User: The target is 50S ribosomal protein L7ae from Ruminococcus: MNCQQKIINLMTICRKAGKLIIGFDAAKNAVSDGSACCILISEDISDNTLKKIMNISGSIPVIKTGMKCSEAELYFNRKAAVAAVCDKGFARRFGELASQIKG

The starting antibody Fv is: VH: QVQLVQSGAEVKETGESLNISCKVSGNNLLFAVISWVRQMPGNGLEWMGRISFFNSKINYRPSFQGHVTISADKSTSTAYLQWRSLKASDTAMYYCARRNFYWSIGSTSFYGLRIWGQGTMVTVSS VL: EIVMTQSPLTLPVTPGAPASISCRSSQSLKDSLGLDLLDWYLQKPGQSPQLLIYLASLRASGVPDRFSGSGSGTDFTLKISRVEAEDVGVYYCMQSLSGSDFGQGTRLEIK

In silico complex, binder last:
Amino acid sequence: MNCQQKIINLMTICRKAGKLIIGFDAAKNAVSDGSACCILISEDISDNTLKKIMNISGSIPVIKTGMKCSEAELYFNRKAAVAAVCDKGFARRFGELASQIKG
Amino acid sequence: QVQLVQSGAEVKETGESLNISCKVSGNNLLFAVISWVRQMPGNGLEWMGRISFFNSKINYRPSFQGHVTISADKSTSTAYLQWRSLKASDTAMYYCARRNFYWSIGSTSFYGLRIWGQGTMVTVSS
Amino acid sequence: EIVMTQSPLTLPVTPGAPASISCRSSQSLKDSLGLDLLDWYLQKPGQSPQLLIYLASLRASGVPDRFSGSGSGTDFTLKISRVEAEDVGVYYCMQSLSGSDFGQGTRLEIK
């Protein structure tokens, strides 16, 4: 729970820095041009969308944030099932938070 | 883009130490996860273990735990497989491979060994 | 450790004919999201293995659409709709739910 809120807070900071790219098509493009360092997905992502993300992610990790799409609307004024993190520093921090939850 | 280049073939004697390497190049090295796979002569593939460059976490197949050491050097982007004392049964082809994963709350799930090194043949004579 | 059992172990095929390889696991390969953590690999003679299929059914980049994967839970199938000479080699399934385990391999041969 604490790590979940930290991930949400980090997403807000990442977006204000212009390094969080929201949306499936935008994330796909960020992966294609090499700017994406990891992909964030919502807790309630559909199986179909999840498989599409896995198919386009290449060699970068996918991180399930624990945030529902509707919760993203509260923070970003839009529903967000998928986002790309386009900065190595932010991606490292997301990875640190995700791995702590794991273990 | 991502490439794995392994160190050259080795001819060794029983009881000697050995360290073979796997250089990882390309984009997105922050989260690289490298697995080692053994193929004994005339046999199938056998997963040995993996290491995450991100947090240095290592997972071994239990049968290899204590027999080999898996490590990485982030500054050179290189993964290593090491024996302190080789046995004749260590004669095999050794591959490194980079795998995908995703994180979710409480778990890591791995999939796809997408990029493979060229292999390192190790021959151990008694 | 999850036991992975492939069948057949040797598969002679006439060029242009379909081929099918079965892989069974000793336990379900579904993760907490319901994804099947099952891959298929081809090792052509003298080469490193290459990924064909991941997550049971997704083709890796550059893999022809004559290759398809199906199945779920404990039973998985790799199909080749029309075998070509370049498809010769040993096919392996691999689970990634708990560590990883390969099947024994299926040697595909042109006859």

Where do they meet?

Advisor: The heavy chain's CDR-H3 loop pairs with a target strand at V62 and K64. CDR-H1 and CDR-H2 reach the helix around G95, and the light chain covers the helix around M54. All structures and outcomes here are computed predictions, not measurements. H: and L: mark the heavy and light chains, target residues have no prefix, and numbering is sequential along each chain.

User: H:F54 rests against R92, G95 and E96. Would F to Q at position H:54 be a step backward?

Advisor: Yes, predicted binding worsens sharply, and no reliable pose emerges. Polar glutamine probably covers this helix less well than a hydrophobic ring.

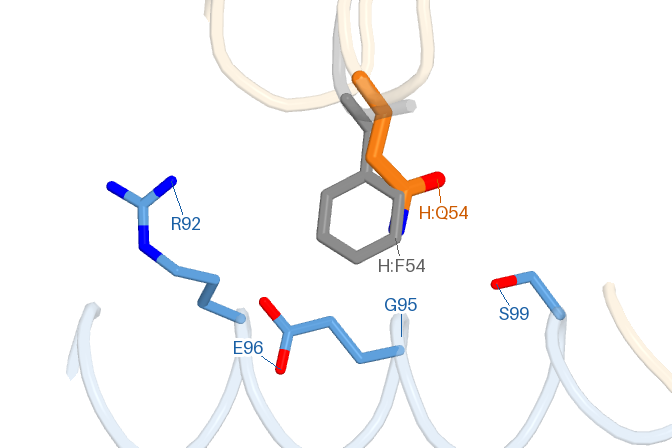
F to Q at position H:54, old side chain gray and new orange, with target R92, G95, E96 and S99 in blue. Dashes in these pictures mark polar contacts in a single prediction; the description keeps to bonds found in a majority of the models.

User: H:N100 hydrogen-bonds to the G58 backbone, and L:L55 touches M54. Would N to Y at position H:100 with L to T at position L:55 be worth keeping?

Advisor: No, predicted binding declines steeply, leaving the pose uncertain. Losing either the hydrogen bond or the hydrophobic contact could be responsible.

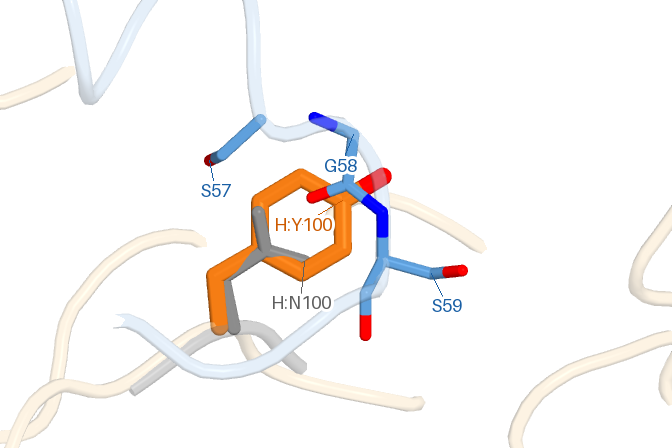
N to Y at position H:100, beside S57, G58 and S59.

User: H:S104 grazes K64, while H:G106 and H:T108 make no lasting contact. Suppose someone swaps S to A at position H:104, G to T at H:106 and T to V at H:108. Is that an upgrade?

Advisor: No, a large predicted downgrade, without a dependable pose. The loop may need glycine's flexibility, but the substitutions cannot be separated.

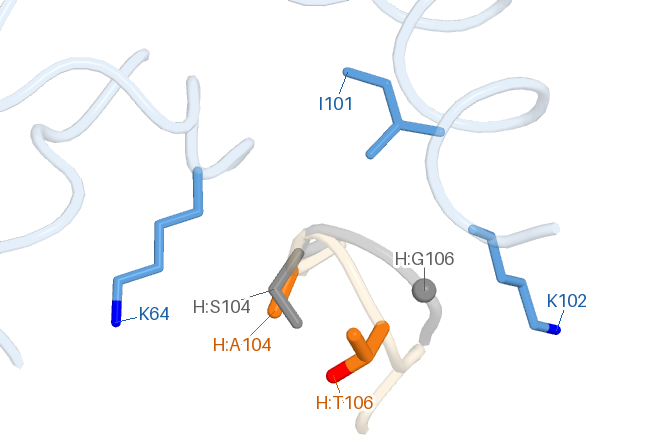
S to A at position H:104 and G to T at H:106, with K64, I101 and K102.

User: H:F31 lies against P61, A91 and G95. Does F to V at position H:31 raise, lower or preserve binding?

Advisor: It lowers predicted binding greatly, and the placement becomes uncertain. Valine is probably too short to bridge P61 and the helix.

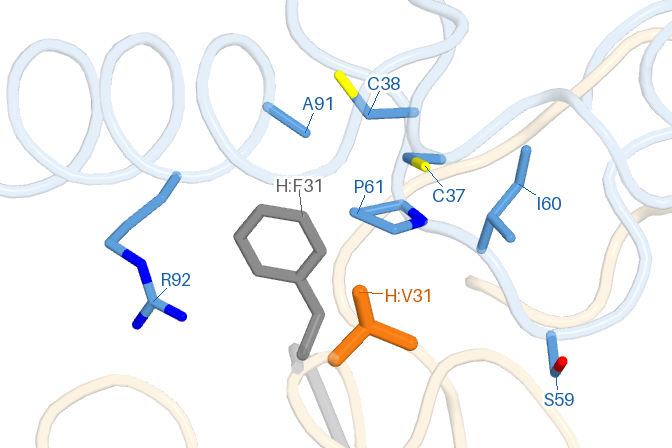
F to V at position H:31, overlaid on the earlier pose, near P61, A91 and R92.

User: L:L35 touches L50, H:F54 the G95 helix, and H:N100 the G58 backbone. Would F to R at position H:54, N to D at H:100 and L to I at L:35 be a step backward?

Advisor: Yes, predicted binding is far worse, with no trustworthy pose. Burying either new charge may be costly.

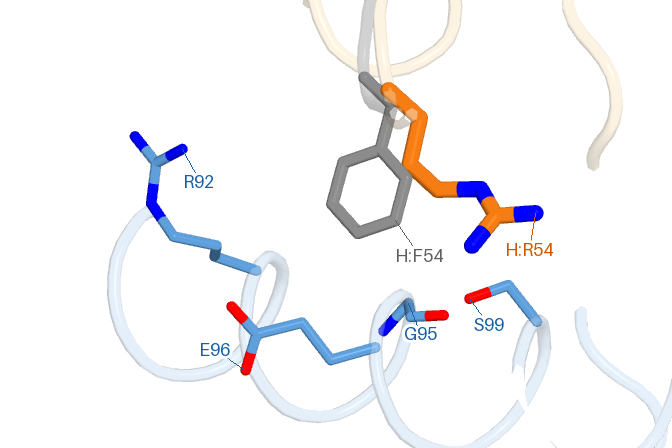
F to R at position H:54, overlaid on the earlier pose, near R92, G95 and E96.

User: H:L30 touches A91 and R92, and H:S104 grazes K64. H:W103 pairs with the strand and contacts I63, G95, A98 and S99. Would L to F at position H:30, W to I at H:103 and S to V at H:104 be worth keeping?

Advisor: Yes, predicted binding improves, and this variant becomes the running best. H:I103 keeps the backbone hydrogen bonds to V62 and K64 and still touches I63 and A98. H:V104 presses against K64 and H:F30 against R92, while H:F54 leaves R92 and G95. Isoleucine and valine favor strand conformations and may steady the pairing, though no single substitution can be credited.

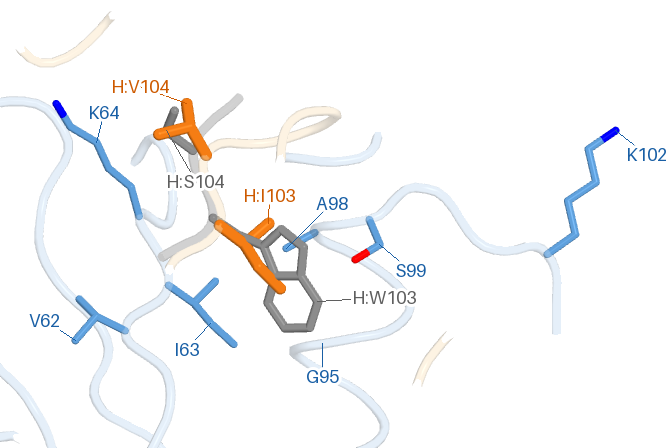
W to I at position H:103 and S to V at H:104, with V62, I63, K64 and A98.

User: H:N28 now hydrogen-bonds to the C37 backbone, and L:Y54 to the M54 backbone. Suppose someone swaps N to T at position H:28 and Y to I at L:54. Is that an upgrade?

Advisor: No, a major predicted downgrade. H:T28 touches C37 and I60, while L:I54 only brushes M54 and N55. Both hydrogen bonds vanish, and new ones elsewhere apparently fail to compensate.

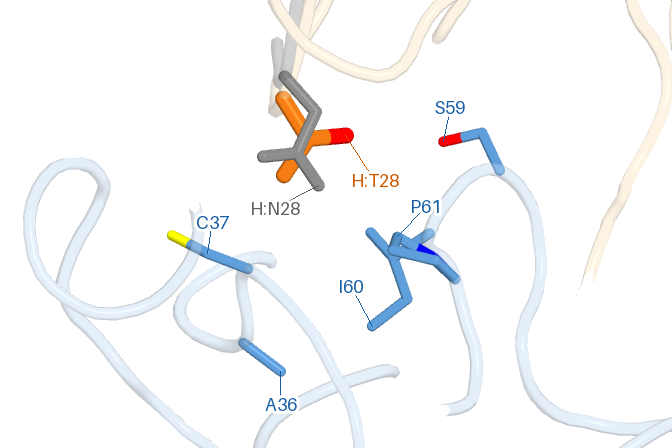
N to T at position H:28, near C37 and I60.

User: H:Y111 touches M54, and L:L58 touches M54 and N55. Does Y to F at position H:111 with L to F at L:58 raise, lower or preserve binding?

Advisor: It lowers predicted binding. H:F111 only skims M54, and L:F58 lies against K51 and N55. Looser coverage of the methionine may be the cause, although L:L35 now reaches it.

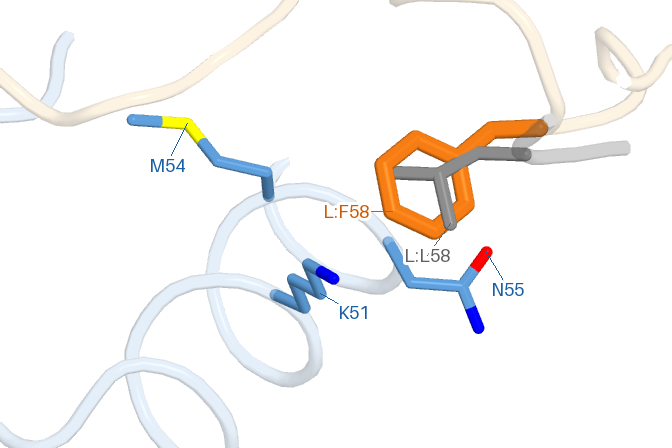
L to F at position L:58, with K51, M54 and N55.

User: H:F54 now grazes S99 and I101, L:L35 touches L50, and L:Y54 bonds to the M54 backbone. Would F to Y at position H:54, L to R at L:35 and Y to E at L:54 be a step backward?

Advisor: Yes, predicted binding worsens greatly, with no settled pose. Charges plausibly suit the hydrophobic L50 and M54 patch poorly.

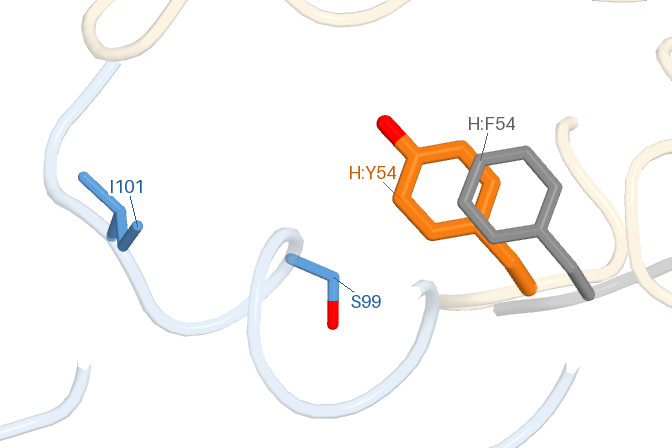
F to Y at position H:54, beside S99 and I101.

User: H:F54 still grazes S99 and I101, and L:D36 has no stable contact. Would F to L at position H:54 with D to N at L:36 be worth keeping?

Advisor: Yes, predicted binding improves, and both join the running best. H:L54 settles against G95, E96 and I101, and H:F30 gains K88. Leucine may fit the helix better, though removing a charge at L:36, still without steady contact, could also help.

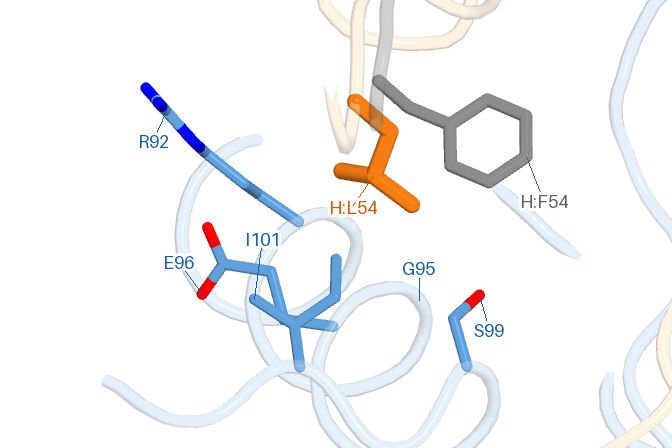
F to L at position H:54, with G95, E96 and I101.

User: L:L33 touches L50 and K64. Suppose someone swaps L to P at position L:33. Is that an upgrade?

Advisor: No, a large predicted downgrade. Proline loses both contacts, and H:R114 loses a hydrogen bond to G58. The short, rigid residue probably cannot span helix and strand, and may distort its loop.

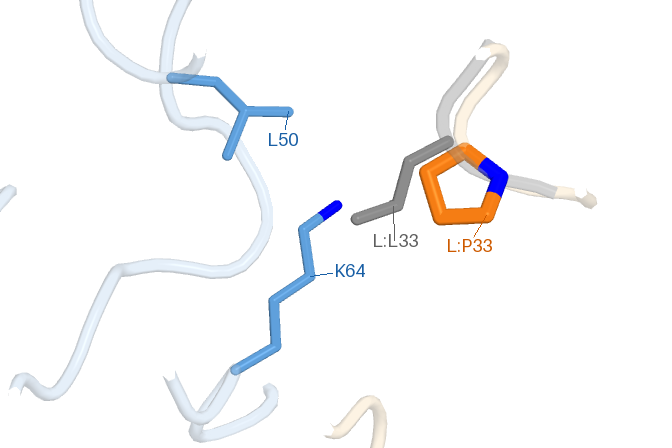
L to P at position L:33, with L50 and K64.

User: H:R99 makes no persistent target contact. Does R to Q at position H:99 raise, lower or preserve binding?

Advisor: It raises predicted binding and enters the running best. Glutamine makes no steady contact either, so the contacts do not explain the gain.

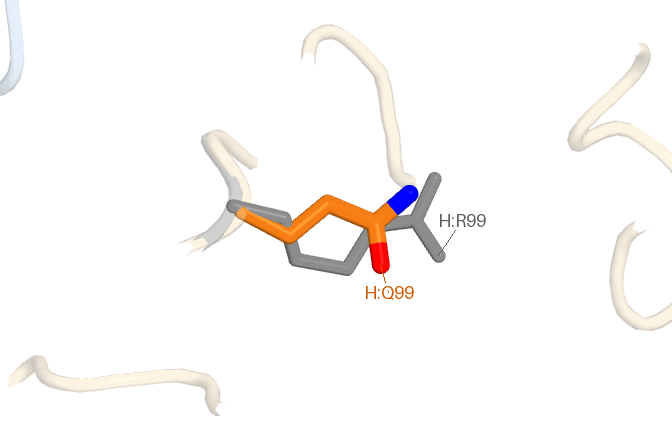
R to Q at position H:99, with no target residue close enough to draw.

User: H:R114 leans on G58 and S59. Would R to H at position H:114 be a step backward?

Advisor: No, the prediction is more like standing still, and the running best keeps arginine. Histidine gives up those contacts, suggesting they contribute little.

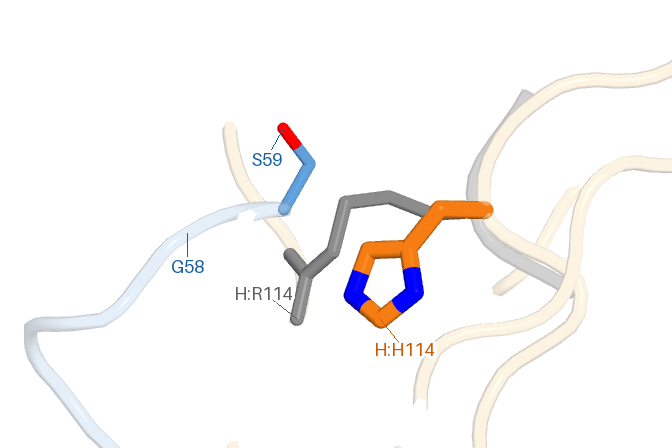
R to H at position H:114, with G58 and S59.

User: H:N28 touches C37, and H:N100 bonds to the G58 backbone. Would N to E at position H:28 with N to Y at H:100 be worth keeping?

Advisor: No, predicted binding declines. H:E28 loses contact, and H:Y100 rests on G58 and S59 without the hydrogen bond. Exposed backbone may prefer a small amide partner, but either substitution could be responsible.

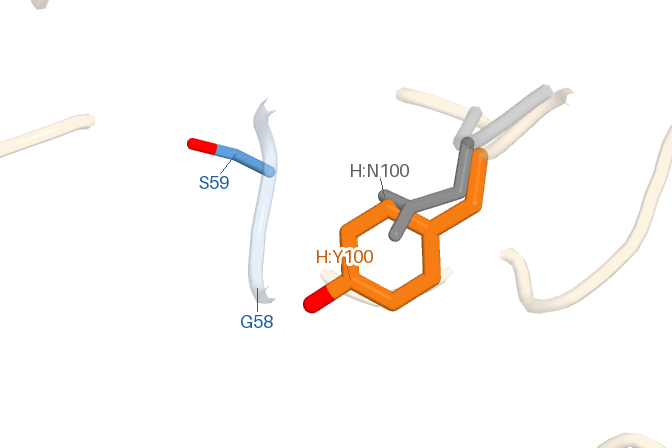
N to Y at position H:100, with G58 and S59.

User: H:Y111 covers M54, and L:L33 spans L50 and K64. Suppose someone swaps Y to K at position H:111 and L to F at L:33. Is that an upgrade?

Advisor: No, a steep predicted downgrade. H:K111 still touches M54 and adds a hydrogen bond to S57, while L:F33 retains only K64. Losing L50, placing a charge beside M54, or shedding heavy-chain contacts with C3, C37 and C38 may outweigh that bond.

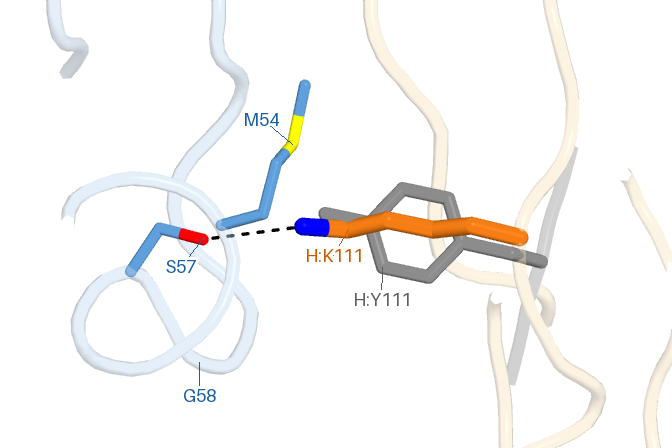
Y to K at position H:111, with M54, S57 and G58.

User: H:G106 shares a backbone hydrogen bond with A98, and L:L55 touches M54. Does G to T at position H:106 with L to I at L:55 raise, lower or preserve binding?

Advisor: It lowers predicted binding. L:I55 still touches M54, but H:T106 loses the bond and merely brushes A98 and Q100. Threonine may resist the backbone shape that glycine allows, though its effect is not isolated.

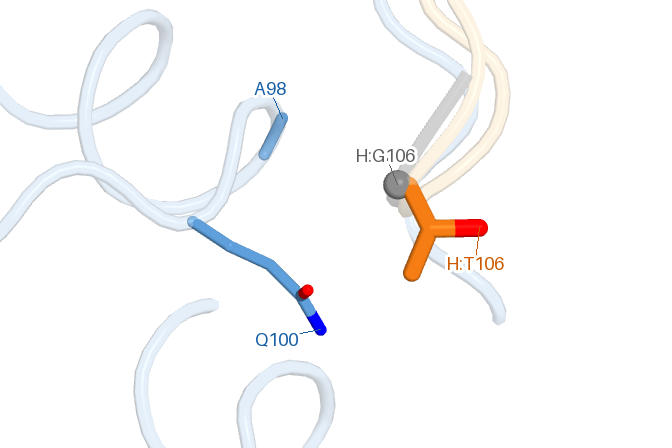
G to T at position H:106, with A98 and Q100.

User: Which design is best overall?

Advisor: This one, predicted to bind far better than the start: VH: QVQLVQSGAEVKETGESLNISCKVSGNNLFFAVISWVRQMPGNGLEWMGRISFLNSKINYRPSFQGHVTISADKSTSTAYLQWRSLKASDTAMYYCARQNFYIVIGSTSFYGLRIWGQGTMVTVSS VL: EIVMTQSPLTLPVTPGAPASISCRSSQSLKDSLGLNLLDWYLQKPGQSPQLLIYLASLRASGVPDRFSGSGSGTDFTLKISRVEAEDVGVYYCMQSLSGSDFGQGTRLEIK

It carries H:F30, H:L54, H:Q99, H:I103, H:V104 and L:N36.

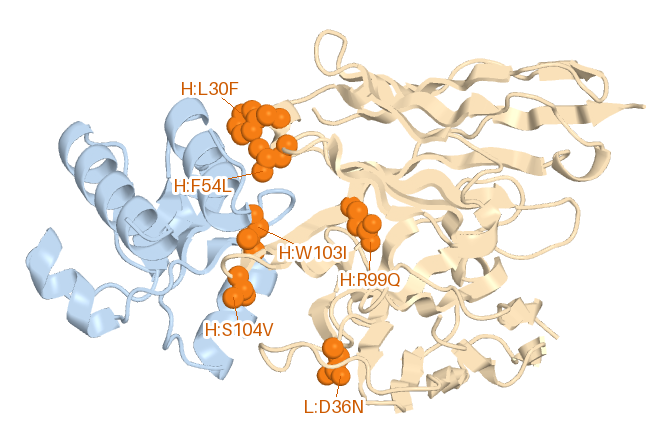
The final complex, target pale blue and binder pale orange, with side chains that differ from the start as orange spheres.

User: What does this target want from a binder?

Advisor: The predictions favor backbone pairing with V62 and K64, surrounded by well-fitted hydrophobic side chains. That means branched residues at H:103 and H:104, which arrive together with H:F30, plus an aromatic ring at H:31 and leucine at H:54 against the G95 helix. Around L50 and M54, they favor leucines at L:33, L:35, L:55 and L:58, and tyrosine at H:111.

They also favor keeping the hydrogen bonds from H:N100, H:G106 and L:Y54 to the target backbone, although that evidence comes from combined substitutions. Glutamine is preferred to arginine at H:99, and H:114 tolerates histidine.

The clearest things to avoid are glutamine at H:54, valine at H:31 and proline at L:33. Less certainly, the predictions disfavor new charges beside L50 and M54, tyrosine at H:100 and threonine at H:106.